# Mutating a minibinder against the 4-hydroxyphenylacetate 3-monooxygenase reductase component

The target was the reductase component of 4-hydroxyphenylacetate 3-monooxygenase.

Target sequence: MTSENTDRPSPPVPSEVGEGLKAAFRAHPAGVAIITAMTPDGPVGLTASSVASVAVDPAAIVFSVTRATGSAGAILSAGSFVVHLIDDEHSALAQSFAVSGAERFTPEQGWGALPTGEPYLREARAAMRGHTMTTVAVGSSTVVVAEIDEVLLGRPGRPLVYLDRRFHTLAQDPD

Starting binder sequence: SEADKKELAKYEDAFEFIIEFFKFGDDPELVKQFGDLAKEVKSPKVLKEFLIAAAEMQNPDAWEAALKVYDEKFPDAN

A model of the two together, with the target as the first chain:
Amino acid sequence: MTSENTDRPSPPVPSEVGEGLKAAFRAHPAGVAIITAMTPDGPVGLTASSVASVAVDPAAIVFSVTRATGSAGAILSAGSFVVHLIDDEHSALAQSFAVSGAERFTPEQGWGALPTGEPYLREARAAMRGHTMTTVAVGSSTVVVAEIDEVLLGRPGRPLVYLDRRFHTLAQDPD
Amino acid sequence: SEADKKELAKYEDAFEFIIEFFKFGDDPELVKQFGDLAKEVKSPKVLKEFLIAAAEMQNPDAWEAALKVYDEKFPDAN
């Protein structure tokens, strides 16, 4: 007669503060990055919008992942990973991580590898190889503080930005 | 189950991408992609993970998109 448990979760009940937070961040521009690692089962990667600088000495950045499963979980468990700051030429590549079964990490897409094994996008504006210093769990999300071991500056380009629920580019000075 | 874990792994990267960008609000294109991905799921337990994720992100549109698929595929489930 009754279900032995609820087989599905209750509908979300938006909180006032949660809705306010989403509204505030909708118009807050976020730089888009691709984070990659090599695992025993092959390369993994995810697209992130939470990368920020933390310190120069030690060289440190921060990012968060919403659920630490799949590629995010693999990156958190990896000995090292690479954070790519990308431009508009990589918009389709960044969005391809939303497509199940999409071909990934091919040379045609611009991927190579660092000597340490991580997938490396040489044409990115910058690539930062690093490792986890510490993590902080916040609900189902994980904040990662990473120390940067190597920085590979790439070619100048128009930064890729997420703003107002769209991917945008910024103009670059031609010189 | 092992079968459920294997099925979820099939969609992991797309699932993680969509969830990552829900924290900036209810992007209609991402909500559509979430629902489209849910349509490929064969296991009701894996589809329940979509409902849980939408609820955790407080995303009613994503939750409704996944629920519609769940009810269509598994009409005898509670």

All structures and binding outcomes described here were computed, and none was measured.

## Design 1: K48L

Lys48, in the binder's third helix, lay against target residues Asp7, Arg8 and Pro9 and hydrogen-bonded to the Asp7 backbone. With leucine there, the design came out level in the prediction, so the starting sequence remained the working design. Leu48 touched only Arg8, suggesting that the lysine's hydrogen bond contributed little.

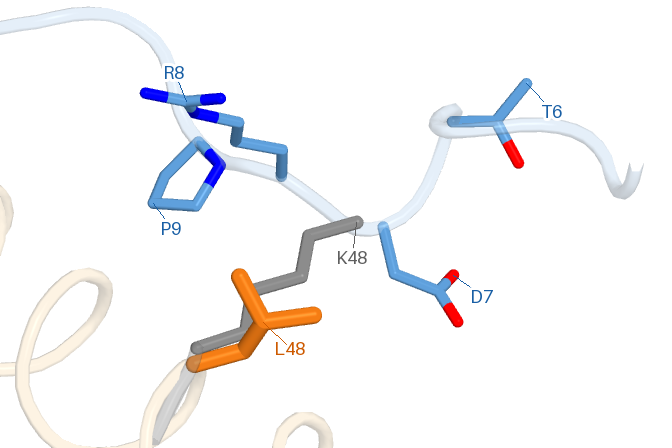
K48L, with the old side chain in gray, the new one in orange, and target residues including Asp7, Arg8 and Pro9 in blue. Only one of the repeated predictions is pictured each time, with dashes for its possible hydrogen bonds; the discussion ignores those that don't recur across predictions.

## Design 2: G25N

Gly25, in the loop after the binder's first helix, had no stable target contact. Asparagine left predicted binding about the same and was not kept. It hydrogen-bonded to target Tyr162, but binder Glu16 lost contact with target Gly70, possibly offsetting the gain.

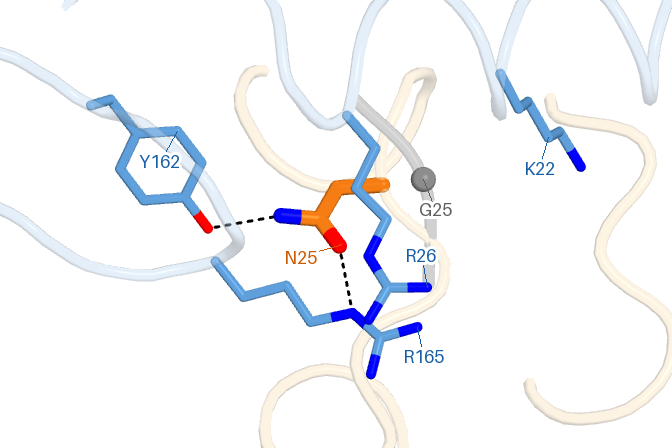
G25N near target Lys22, Arg26, Tyr162 and Arg165.

## Design 3: F17L

Phe17, in the binder's first helix, nestled among target Thr47, Gln95, Phe97, Ala98 and Phe167. The leucine design underperformed in silico and was dropped. Leu17 no longer reached Gln95 or Phe167, so the smaller side chain probably filled this largely nonpolar pocket less completely.

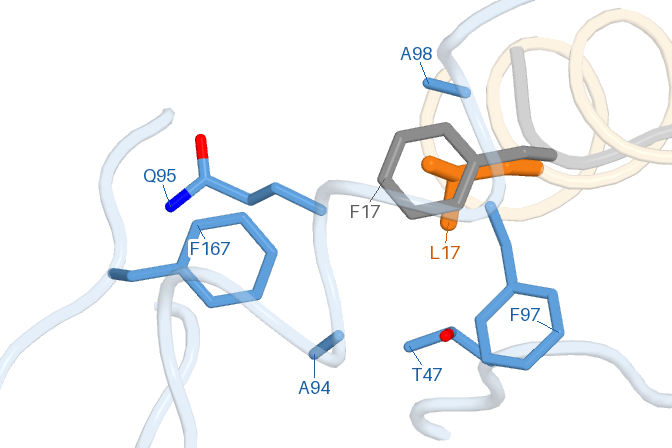
F17L among target Thr47, Gln95, Phe97, Ala98 and Phe167.

## Design 4: F24Q

At the end of the binder's first helix, Phe24 rested against target Phe25. The glutamine version came out ahead in the prediction and became the working design. Gln24 contacted target Tyr162, while binder Glu12 and Asp13 gained hydrogen bonds to target Thr69 and Ser71, respectively. A flexible polar side chain may have let the helix settle better than the bulky ring did.

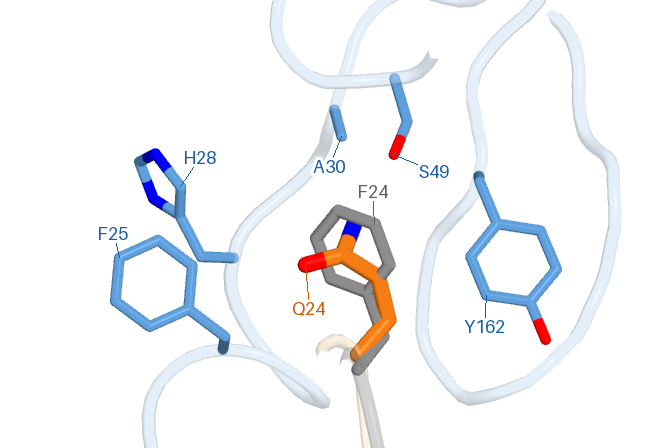
F24Q with target Phe25, Ser49 and Tyr162.

## Design 5: G25W

In the working design, binder Gly25 only grazed target Lys22 and Arg26. With tryptophan, the binder was predicted to bind far worse, and glycine stayed. Trp25 contacted target Phe25, Arg26, Ala30 and Tyr162, but binder Glu16 lost hydrogen bonds to the target backbone at Thr69 and Gly70. Since asparagine had been tolerated, the ring's bulk was the likelier problem, perhaps shifting the neighboring helix.

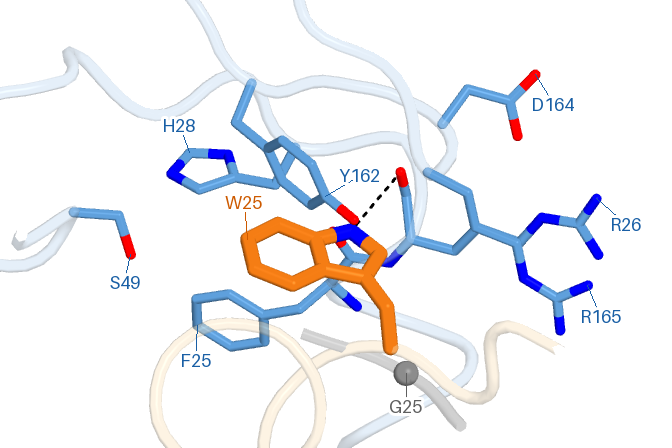
G25W beside target Phe25, Arg26 and Tyr162.

## Design 6: D27E

Asp27, in the same binder loop, hydrogen-bonded to target Tyr162 and leaned against target Arg165. Lengthening it to glutamate put the design behind in the prediction, and the mutation was discarded. Glu27 formed a salt bridge with Arg165 but lost the Tyr162 bond, and binder Glu12 let go of target Thr69. The longer side chain may have fitted poorly despite the matching charges.

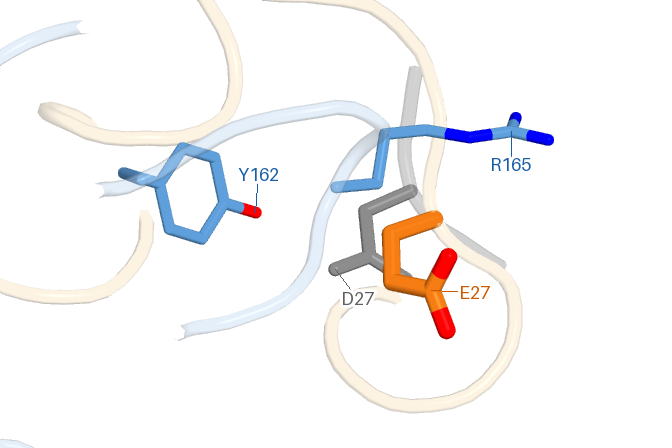
D27E with target Tyr162 and Arg165.

## Design 7: E12H, G25R and A53W

Glu12, in the binder's first helix, hydrogen-bonded to target Thr69 and the Gly70 backbone. Binder Gly25 brushed target Lys22 and Arg26, and Ala53, in the binder's third helix, brushed target Arg67. Together, the mutations underperformed the working design by a wide margin in silico, and none was kept. The binder could not be placed reliably on the target, so contacts could not explain the result or single out a mutation.

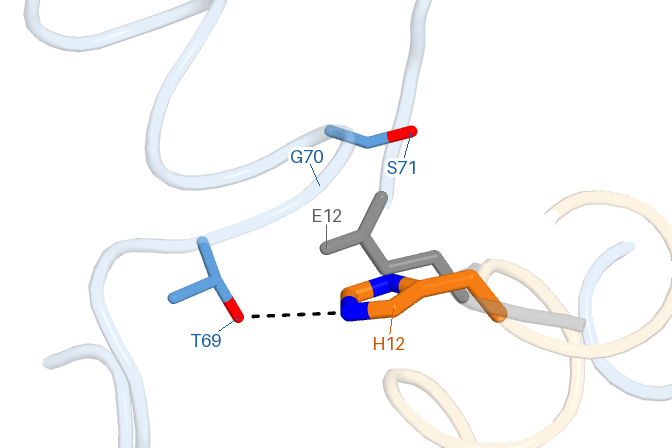
E12H with target Thr69, Gly70 and Ser71.

## Design 8: D27S

Binder Asp27, still bonded to target Tyr162 and touching target Arg165, was next shortened to serine. This design outperformed the working design in silico and replaced it. Ser27 kept the Arg165 contact without the Tyr162 bond, and no new contact explained the gain. Read alongside D27E, the result suggested that small size mattered more here than negative charge.

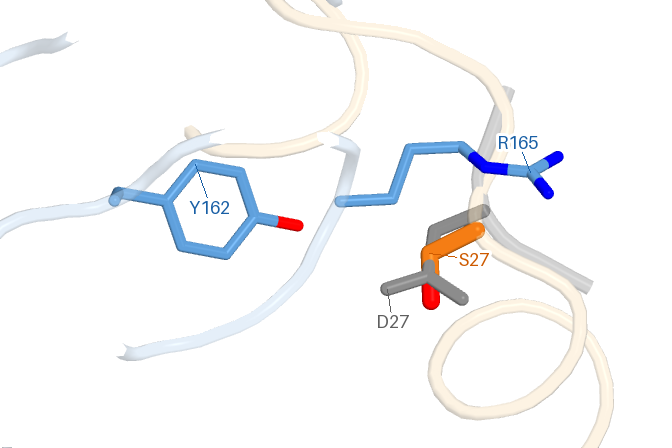
D27S beside target Tyr162 and Arg165.

## Design 9: I19S, I52E and N59S

Ile19, in the binder's first helix, touched target Thr66, and Ile52, in its third, touched target Pro9. Binder loop residue Asn59 skimmed target Pro12 and Lys22. The combination was predicted to bind better, and all three mutations were carried forward.

Ser19 hydrogen-bonded to Thr66, Glu52 made no lasting contact, and Ser59 remained peripheral. Binder Glu16 moved from target Thr69 and Gly70 toward Val65 and the Thr66 backbone. Better polar pairing around Thr66 was a plausible cause, although no mutation was tested alone.

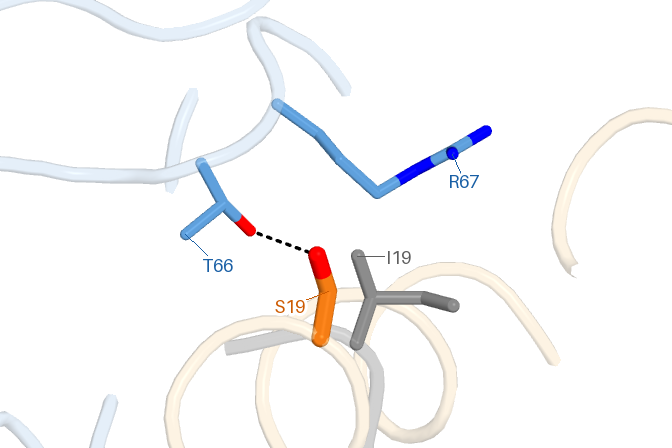
I19S with target Thr66 and Arg67.

## Design 10: F15S

Phe15, in the binder's first helix, lay against target Arg67. Serine came out behind in the prediction, so phenylalanine stayed. Ser15 hardly reached Arg67, and binder Glu16 and Ser19 lost hydrogen bonds to target Thr66. Aromatic rings pair well with arginine, and this one may have steadied the surrounding target loop.

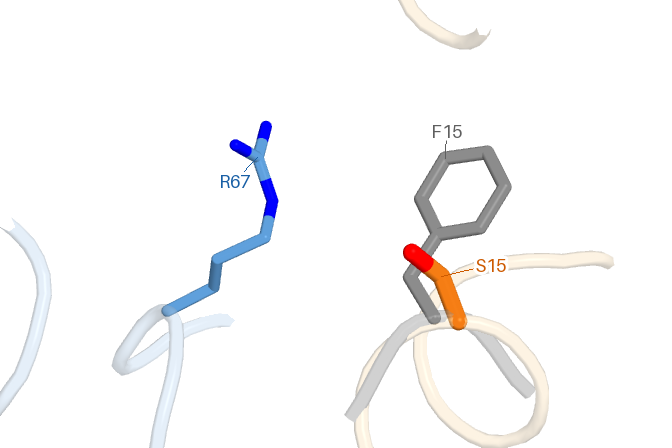
F15S beside target Arg67.

## Design 11: E20H

Glu20, also in the binder's first helix, touched target Ala48 and hydrogen-bonded to the side chain and backbone of target Ser49. Histidine performed about equally in silico and was not adopted. His20 preserved those bonds, suggesting that hydrogen bonding mattered more here than charge.

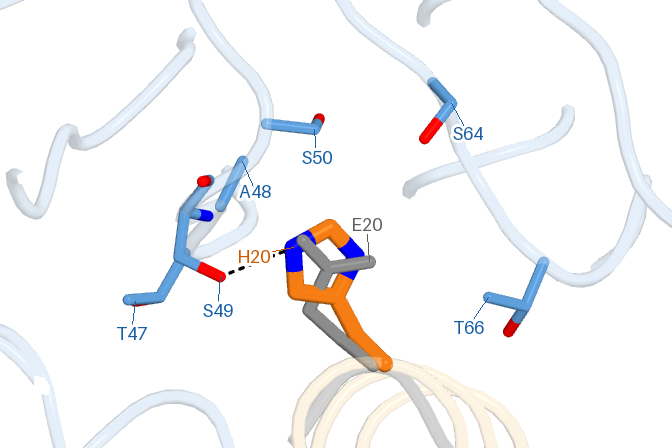
E20H near target Ala48, Ser49 and Thr66.

## Design 12: D71Y

Asp71, in the binder's fourth helix, formed a salt bridge with target Arg8. The prediction was essentially unchanged with tyrosine, and the working design stood. Tyr71 lay against Arg8 and hydrogen-bonded to it, while binder Leu67 lost its Arg8 contact, apparently an even exchange.

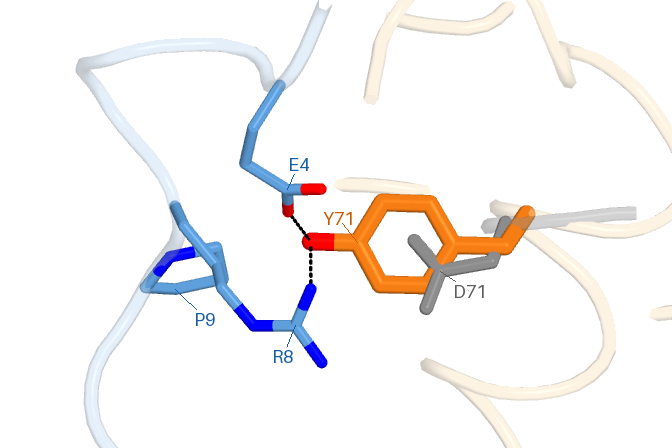
D71Y with target Glu4, Arg8 and Pro9.

## Design 13: N78Q

The binder's C-terminal residue, Asn78, had only glancing contact with target Asp7 and Arg8. The glutamine design was predicted to bind about as well and was set aside. Gln78 reached target Asn5, but a contact between two probably mobile chain ends would be expected to add little.

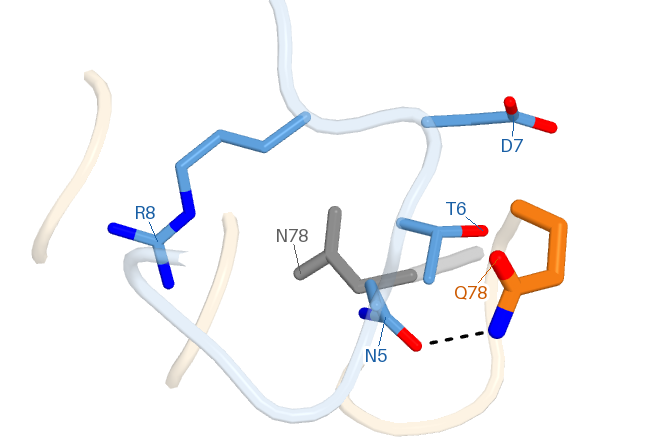
N78Q near target Asn5, Asp7 and Arg8.

## Design 14: D26I, M57R and N78T

Binder loop residue Asp26 formed a salt bridge with target Lys22, and its backbone hydrogen-bonded to target Arg165. Met57, in the binder's third helix, bonded to Lys22 through its backbone, while binder Asn78 sat loosely near target Asp7 and Arg8. This design came out far behind in the prediction and was dropped.

Ile26 lost the salt bridge, Arg57 added hydrogen bonds to target Ser140 and the Thr66 backbone, and Thr78 made no stable contact. Binder Ser19 also lost its Thr66 bond. The missing charge pair or crowding near Thr66 could have been responsible, but the effects could not be separated.

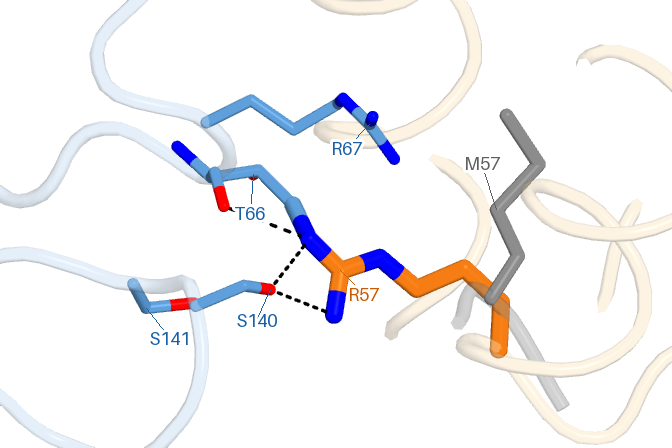
M57R with target Thr66, Arg67 and Ser140.

## Design 15: A14I, E16G and L30Q

In the binder's first helix, Ala14 touched target Ala98, while Glu16 contacted target Val65 and Ala72 and hydrogen-bonded to Thr66 and the Arg67 backbone. Leu30, in the binder's second helix, scarcely reached target Tyr162. Predicted binding was far worse with these mutations, and none was retained.

Ile14 added contact with target Ser100, and Gln30 hydrogen-bonded to Tyr162, but Gly16 gave up the glutamate's network. Glycine also tends to destabilize helices, making E16G a likely contributor, though it was never isolated.

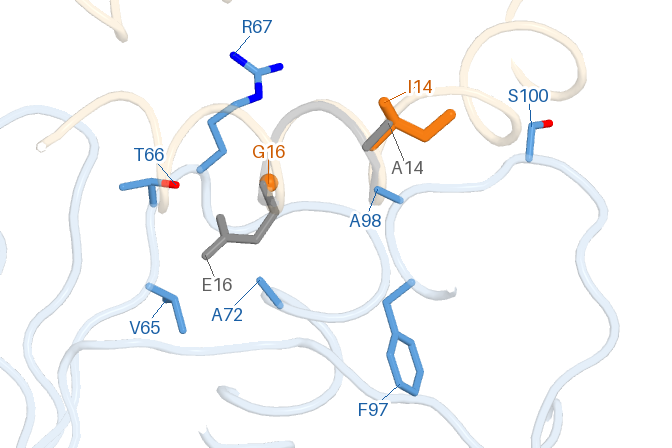
E16G and A14I with target Val65, Thr66, Arg67, Ala98 and Ser100.

## The final design and what the target favors

Design 9 was the best overall. It carried I19S, F24Q, D27S, I52E and N59S and was predicted to bind far better than the start, with a confidently modelled interface.

Final binder sequence: SEADKKELAKYEDAFEFISEFFKQGDSPELVKQFGDLAKEVKSPKVLKEFLEAAAEMQSPDAWEAALKVYDEKFPDAN

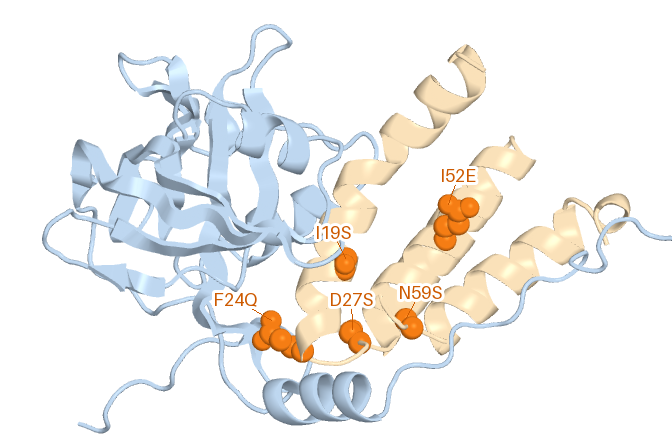
The final complex, with the target in pale blue, the binder in pale orange, and side chains that differ from the start as orange spheres.

The binder's first helix carried most of the modelled interface. The predictions favored aromatic rings at binder position 17, in the pocket by target Thr47 and Phe167, and at position 15, against target Arg67. Position 20 accepted either glutamate or histidine as a hydrogen-bonding partner for target Ser49. In the best design, binder Glu16 and Ser19 made polar contacts around target Thr66, and binder Asp26 paired with target Lys22, though these positions were changed only in combinations. Binder Asp13, paired with target Arg104, and binder Phe21, against target Tyr162 and Phe167, were never varied.

Near target Tyr162 and Arg165, the predictions favored glutamine over phenylalanine at binder position 24 and a small serine at 27. They argued against tryptophan at 25, glutamate at 27, and shrinking the rings at 15 and 17. Single mutations facing the target's N-terminal tail made little predicted difference, and new contacts often brought no predicted gain when the first helix lost its own.